Student: The target is a DUF4253 domain-containing protein from Streptomyces: MGSSRAYPVYRTDDLAEAYRRARLLCGRMRPLEPEMWLCARTESVAEARGMAALLPAGMFDPSDYWAAADTWYLGAELPRDDRELAAALPLTVDAYAAPGPVEQAFLRALRGGAATMLWRGAWPDVPGIPSSSADPTNQRVELDLNEAHPDGRHTVYVHFVTADDAGAAHLAAFVGGTVLGPVQVGR

The starting nanobody, numbered sequentially along its chain, is: QVQLVESGGGLVQPGGSLRLSCAASGFPFGFYSMYWVRQPPGKGLEWVSGIEGPFGFIIYADSVEGRFTIIRDNDKKMVYLQMTSLKTEDTAVYYCAKGRYFSGQMRIDYEGQGTQVTVSS

A model of the two together, with the target as the first chain:
């Protein structure tokens, strides 16, 4: 069992298009529980409170310090005092979620911030993808929003258990894209 | 308060086995990635294995794949490293670490005190 193999298959500065293409790819998977993971950096009190209202069971902790790892909050338990919350920023929220209405609400709550959406599943009809009972947790669609690179573009990745250039090309074509770069290990 | 406490290290002959344990407390265990890293004598830290995020993606360094198995028990808040076919180059202090994965980046937030593994004839 090794690291996942991630292929960038679509990239755009249009968030709605990136999301639509990710959802098309999700339609090709059999979903596996837990089905979705959301992760977002929040930079302001308004962003943090918006995410907390959406994700009351989400876990917030300091974005920039591992040395501050003693401080974390459930969304329902963020500091009520705005000055206290502001002093804790930036915070990163992580949450399990079921696919559905939460996805659009999450995108609206970001206000252009950095985030990741992961949809877990198995690729049942893609050539070269193992049907192994090995850990299927490495197969997923990833939407990487406002990538850390200067151009601010959004990238859709497909993840396999092992490298599969043909499977990646097939899925890229399915969403009107192409494989945009070399396979990435451990993404 | 975050705590990671490693145990199970010791002296073992080449080809032997050991199981390392990491007891975690003070954080919502299932939200974080958990890793084993090691420091061989006179060298820097090197990554060994991880269970990433809530989905539990399991990852191994090439040098240990097939010989080591990482296991997470969320109920007991434990991470284990089952080591088999041990080699002298596996000699190191082994650290349990918690971290997270965000936007293509892996970040280690906290490391434990470590447990010594010595593989020697």
């Amino acid at each position: 069992m090794g690291s996942s193999r991630a292929y960038p298959v679509y990239r755009t500065d249009d968030l709605a298009e990136a999301y639509r293409r990710a959802r098309l790819l999700c339609g090709r998977m059999r979903p596996l529980e837990p089905e979705m993971w959301l992760c977002a950096r929040t930079e302001s009190v308004a962003e943090a409170r918006g995410m907390a209202a959406l994700l009351p069971a989400g876990m917030f902790d300091p974005s920039d310090y591992w040395a501050a790892a003693d401080t974390w909050y459930l969304g329902a338990e963020l500091p009520r005092d705005d000055r206290e919350l502001a002093a804790a920023l930036p915070l990163t929220v992580d949450a399990y979620a079921a696919p559905g209405p939460v996805e659009q609400a999450f995108l609206r709550a970001l206000r252009g911030g950095a985030a990741t959406m992961l949809w877990r599943g198995a690729w049942p009809d893609v050539p070269g993808i193992p049907s192994s009972s090995a850990d299927p947790t490495n197969q997923r669609v990833e939407l990487d929003l406002n990538e850390a690179h200067p151009d601010g573009r959004h990238t859709v990745y497909v993840h396999f258990v092992t490298a599969d250039d043909a499977g990646a090309a097939h899925l890229a074509a399915f969403v009107g894209g192409t494989v945009l770069g070399p396979v990435q290990v451990g993404r | 308060q975050v705590q990671l406490v490693e145990s199970g290290g010791g002296l073992v002959q080449p080809g032997g086995s050991l199981r390392l344990s990491c007891a975690a407390s003070g954080f919502p265990f299932g939200f974080y990635s958990m890793y084993w890293v090691r420091q061989p004598p006179g060298k820097g830290l090197e990554w060994v294995s991880g269970i990433e995020g809530p989905f539990g993606f399991i990852i191994y360094a090439d040098s240990v794949e097939g010989r080591f198995t990482i296991i997470r028990d969320n109920d007991k808040k434990m991470v284990y490293l089952q080591m088999t076919s041990l080699k002298t180059e596996d000699t190191a202090v082994y650290y349990c670490a918690k971290g997270r994965y965000f936007s293509g980046q892996m970040r280690i937030d906290y490391e434990g005190q470590g447990t010594q593994v010595t593989v020697s004839s």

Tutor: All structures and changes in binding discussed here are computed predictions, not measurements.

Student: Are the binder mutations Gly53Arg and Phe102Asn together harmful or helpful to the complex?

Tutor: Helpful, by prediction, and this variant becomes the baseline. The starting nanobody cannot be placed reliably on the target, but this one can. Its Arg53 forms a salt bridge with target Asp94, while its Asn102 hydrogen-bonds to the target's Asp61, Thr92 and Pro62 backbone and rests against Ser63. The mutations arrive together, so neither can take sole credit.

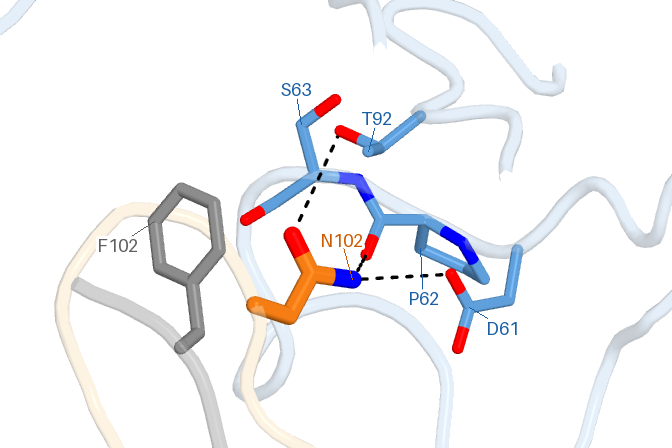
Phe102Asn near target Asp61, Pro62, Ser63 and Thr92 (blue), with the old side chain gray, the new one orange and the old binder laid onto the new pose. In every panel, a dashed line is a polar contact in that particular model; the text counts only contacts that most of the models share.

Student: Is the variant with Asn102Phe and Ser103Val predicted to bind more strongly?

Tutor: Yes, it is, and both mutations are kept. The restored Phe102 trades hydrogen bonds for packing against the same target residues. Binder Ser103 hydrogen-bonds to the target's Arg41 and Ser63 backbone, whereas valine nestles against Cys39, Ala40, Ala114 and Ala115. That nonpolar patch plausibly suits valine, though the paired mutations and contact changes elsewhere blur its contribution.

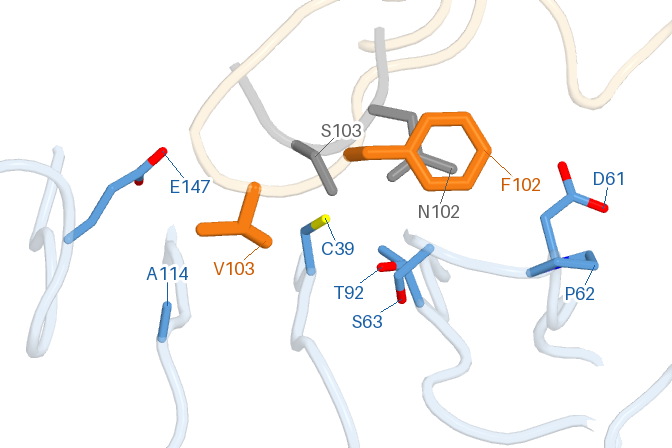
Asn102Phe and Ser103Val with target residues including Cys39, Asp61, Thr92 and Ala114.

Student: After Phe55Trp and Val103Ala, does the binder attach better?

Tutor: No, it is expected to attach less well, so the baseline stays. Trp55 keeps the phenylalanine's target neighbors, including Trp37, Tyr96 and Leu118, and adds Glu35 and a hydrogen bond to the Pro34 backbone. Ala103, however, only grazes target Ala114 and Ala148. Losing valine's packing is a likely cost, but the tryptophan may also contribute.

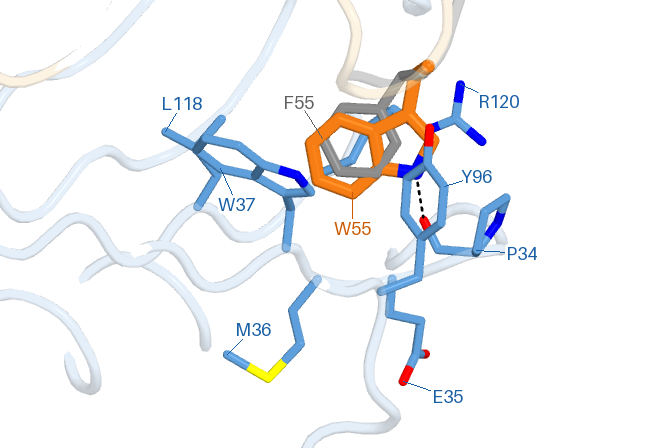
Phe55Trp with target residues including Pro34, Glu35, Trp37, Tyr96 and Leu118.

Student: Do Pro54Met and Gly104Pro harm or help the complex?

Tutor: They harm it greatly in the prediction, leaving no reliable binding pose. In the baseline, Pro54 lies against target Trp37, and Gly104 has no lasting target contact. Proline restricts the backbone and glycine frees it, so either mutation could distort a binding loop.

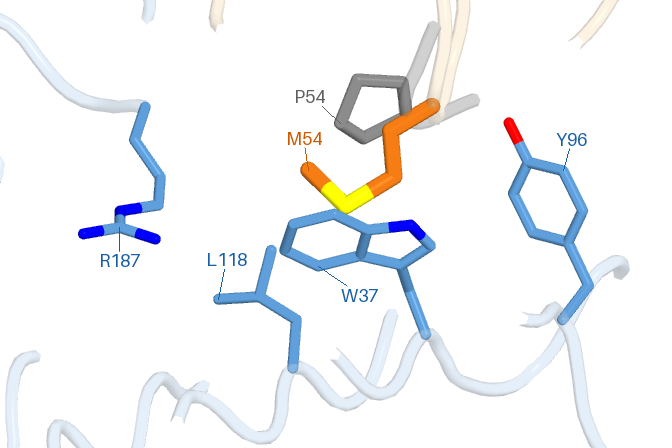
Pro54Met with target Trp37, Tyr96, Leu118 and Arg187.

Student: Is the Asp109Arg variant predicted to bind more strongly?

Tutor: Yes, it appears to, and it becomes the baseline. Asp109 only brushes target Tyr65. Arginine forms a salt bridge with target Asp70, hydrogen-bonds to the Ala67 and Ala69 backbones and leans on Ala67. Its reach and positive charge probably suit this stretch. Binder Tyr32 and Arg107 also gain packing against target Asp61 and Trp66, respectively.

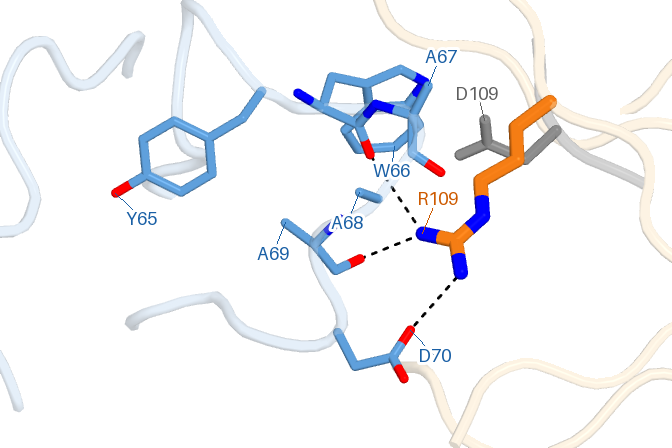
Asp109Arg with the target stretch from Tyr65 to Asp70.

Student: Does the binder attach better after Gly26His?

Tutor: No, it is predicted to attach about as before, and the baseline keeps glycine. Gly26 scarcely reaches target Trp72, and histidine finds no consistent partner, suggesting that this position contributes little to the interface.

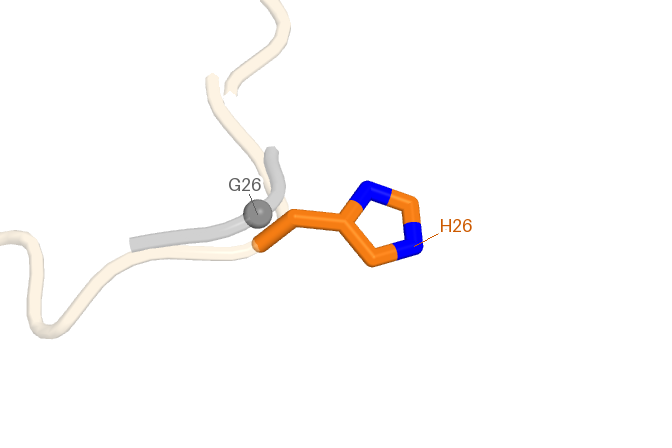
Gly26His, with no target residue close enough to be drawn.

Student: Is Phe102Pro harmful or helpful?

Tutor: Very harmful, as modelled. The baseline's Phe102 lies across target Asp61, Pro62, Ser63, Trp66 and Thr92, while proline makes no sustained contact. Other packing goes too, including binder Tyr101 against target Cys39. Proline removes a broad aromatic surface and may also bend the loop.

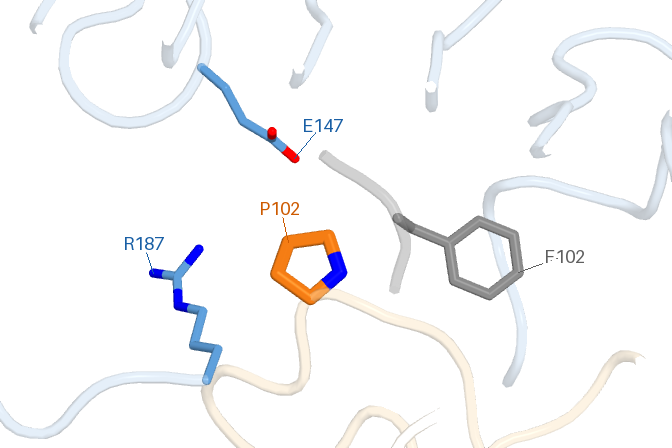
Phe102Pro with target Glu147 and Arg187, the old binder laid onto the new pose.

Student: Is the Arg53Lys variant expected to bind more strongly?

Tutor: No, its predicted binding is far weaker. Lysine retains the salt bridge to target Asp94 and the backbone hydrogen bond and packing with Tyr96. It loses packing against Asp94, and binder Phe102 leaves target Pro62. Arginine's flat guanidinium group may fit better, but these modest changes do not fully explain so large a drop.

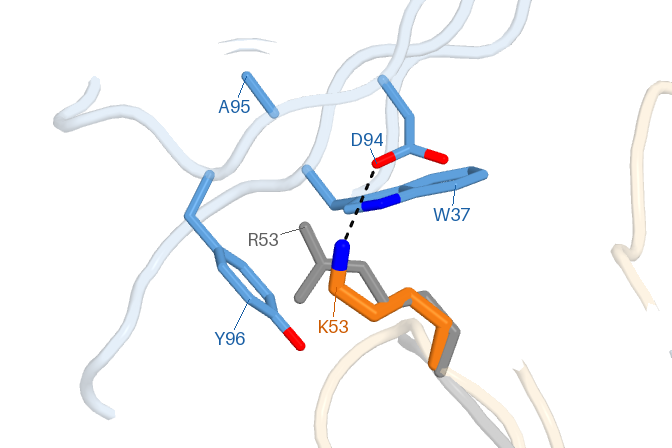
Arg53Lys with target Trp37, Asp94, Ala95 and Tyr96.

Student: With Pro54Trp, does the binder attach better than before?

Tutor: No, much less well, according to the prediction. Tryptophan still meets target Trp37 but exchanges Leu118 for Tyr96. Binder Phe27, Phe31 and Tyr32 each lose a packing contact as well. Replacing a compact, rigid proline with a bulky residue probably disturbs the wider fit.

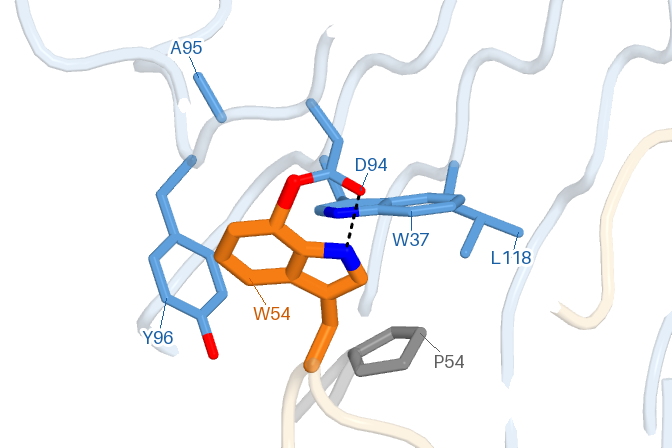
Pro54Trp with target Trp37, Asp94, Ala95, Tyr96 and Leu118.

Student: Does Phe31Ile harm or help the complex?

Tutor: The computed effect is very harmful. Phe31 spans target Met59 and Leu74, whereas isoleucine reaches only Met59. The binder shifts, gaining contacts near the target's N-terminus but losing packing through its own Phe27, Pro28 and Arg53. Being hydrophobic seems insufficient here without the ring's reach and shape.

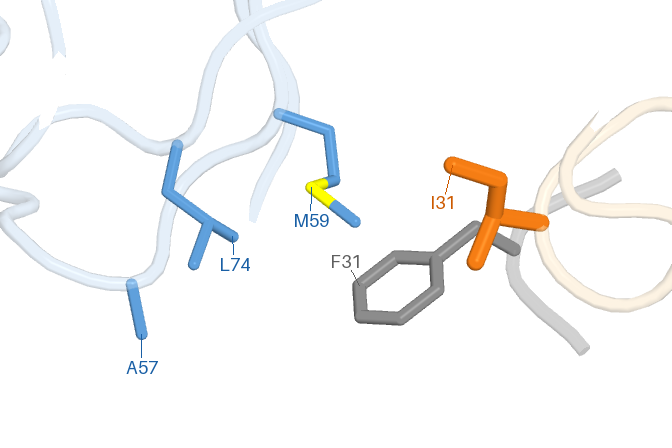
Phe31Ile with target Ala57, Met59 and Leu74.

Student: Is stronger binding predicted for the Arg109Asn variant?

Tutor: No, weaker binding is predicted. Asparagine rests against target Trp66 but gives up the Asp70 salt bridge and the hydrogen bonds to the Ala67 and Ala69 backbones. Both aspartate and asparagine fare worse than arginine, so its benefit probably goes beyond removing a negative charge.

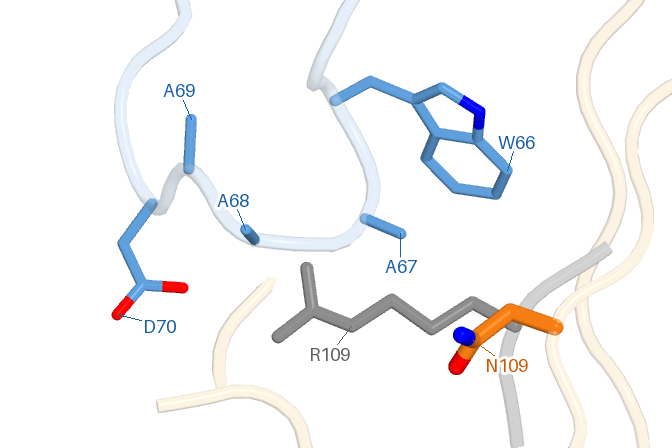
Arg109Asn with the target stretch from Trp66 to Asp70.

Student: After Pro28Phe and Arg100Glu, does the binder attach better?

Tutor: No, it is modelled to attach far less well, with no dependable pose. The baseline's Pro28 sits against target Met59 and Trp72, and its Arg100 forms salt bridges with target Asp61 and Asp94. Glutamate would likely repel those aspartates, although the bulk of Phe28 could also be responsible.

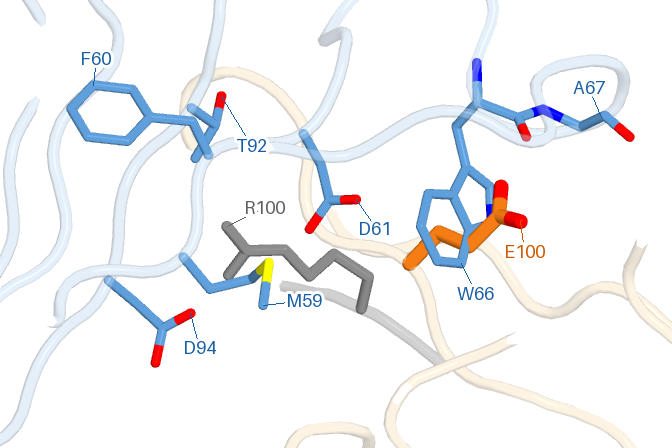
Arg100Glu with target residues including Asp61, Trp66 and Asp94, the variant laid onto the earlier design's pose.

Student: Is Phe27Arg harmful or helpful to the complex?

Tutor: Harmful, in the prediction. Arginine stays against target Trp72 and adds a salt bridge with Asp61 and a hydrogen bond to the Thr71 backbone. Meanwhile, binder Tyr32 loses its hydrogen bond and packing with that same aspartate. The new salt bridge may simply displace a more useful interaction.

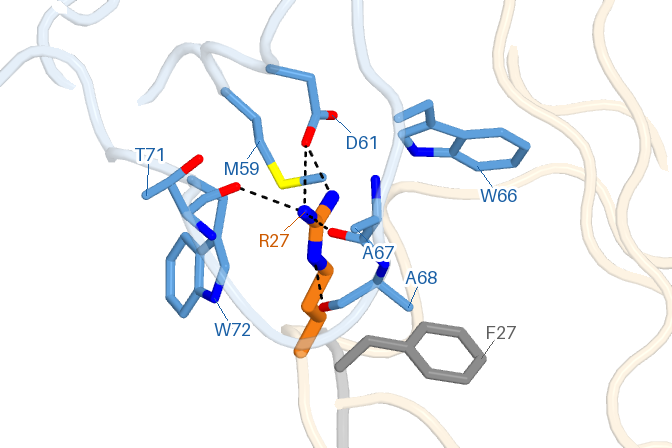
Phe27Arg with target residues including Asp61, Thr71 and Trp72.

Student: Is the variant with Tyr32Arg and Ile108Phe predicted to bind more strongly?

Tutor: No, it is expected to bind more weakly. Arg32 forms salt bridges with target Asp61 and Asp70 but lacks tyrosine's packing against Trp66. Binder Ile108 only skims that tryptophan, and phenylalanine finds no stable contact. Binder Phe27 and Phe31 lose packing too, which may outweigh the new bridges, but neither mutation can be singled out.

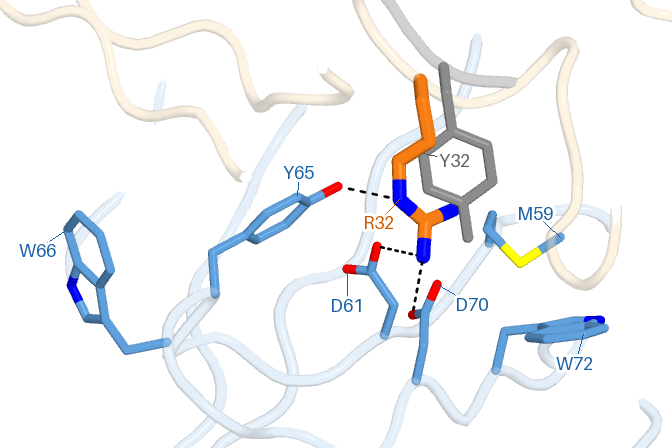
Tyr32Arg with target residues including Asp61, Trp66 and Asp70.

Student: Does Tyr35Phe make the binder attach better?

Tutor: No, it is predicted to attach less well. Neither side chain holds a contact with the target, yet the interface rearranges: binder Phe27 leaves target Trp72, and a backbone hydrogen bond to target Tyr96 passes from binder Phe55 to Pro54. Direct contacts do not explain this, though the hydroxyl may support the binder's own structure.

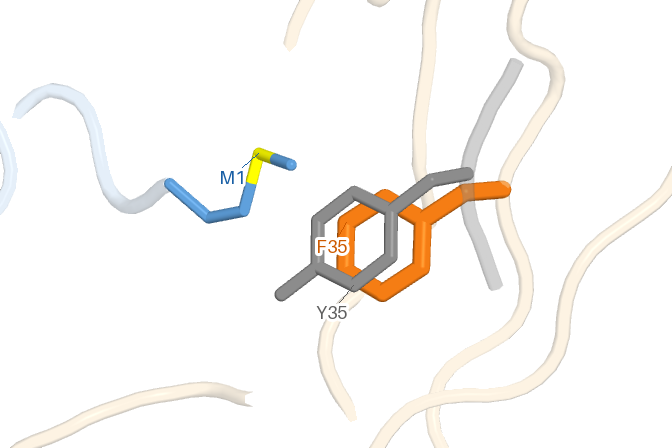
Tyr35Phe with target Met1.

Student: Which design is best overall?

Tutor: The baseline carrying Gly53Arg, Ser103Val and Asp109Arg, with its original Phe102 restored. It is predicted to bind far better than the start, with moderate confidence in the modelled interface. Its sequence is: QVQLVESGGGLVQPGGSLRLSCAASGFPFGFYSMYWVRQPPGKGLEWVSGIERPFGFIIYADSVEGRFTIIRDNDKKMVYLQMTSLKTEDTAVYYCAKGRYFVGQMRIRYEGQGTQVTVSS

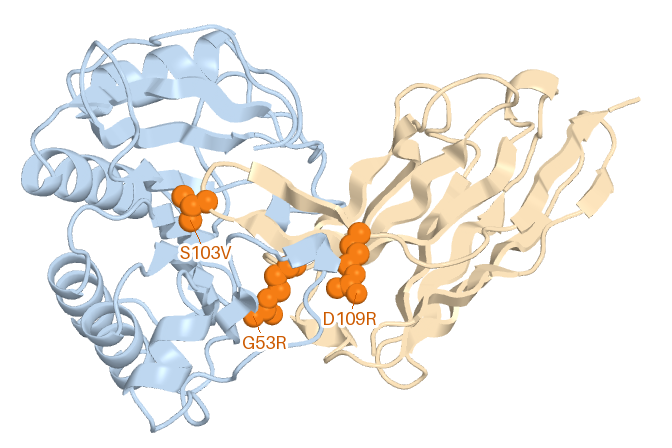
The whole final complex, with the target pale blue, the binder pale orange and the side chains that differ from the start as orange spheres.

Student: What does this target want from a binder?

Tutor: The predictions favor arginines facing its aspartates: binder Arg53 at target Asp94, Arg109 at Asp70, and Arg100 at Asp61 and Asp94. They also favor aromatic packing, with binder Phe27 on target Trp72, Phe31 across Met59 and Leu74, Tyr32 by Asp61 and Trp66, Phe55 by Trp37 and Tyr96, and Phe102 over the patch around Pro62. Compact nonpolar residues complete the fit, with binder Pro54 on target Trp37 and Val103 by Cys39 and Ala114. The case for binder positions 32, 55, 100 and 103 is less certain, since each changes only alongside another mutation.

The predictions disfavor lysine at binder position 53, bulk at 54, isoleucine at 31, proline at 102, short polar side chains at 109 and loss of the Tyr35 hydroxyl. They also argue against trading a well-placed aromatic ring for an extra salt bridge.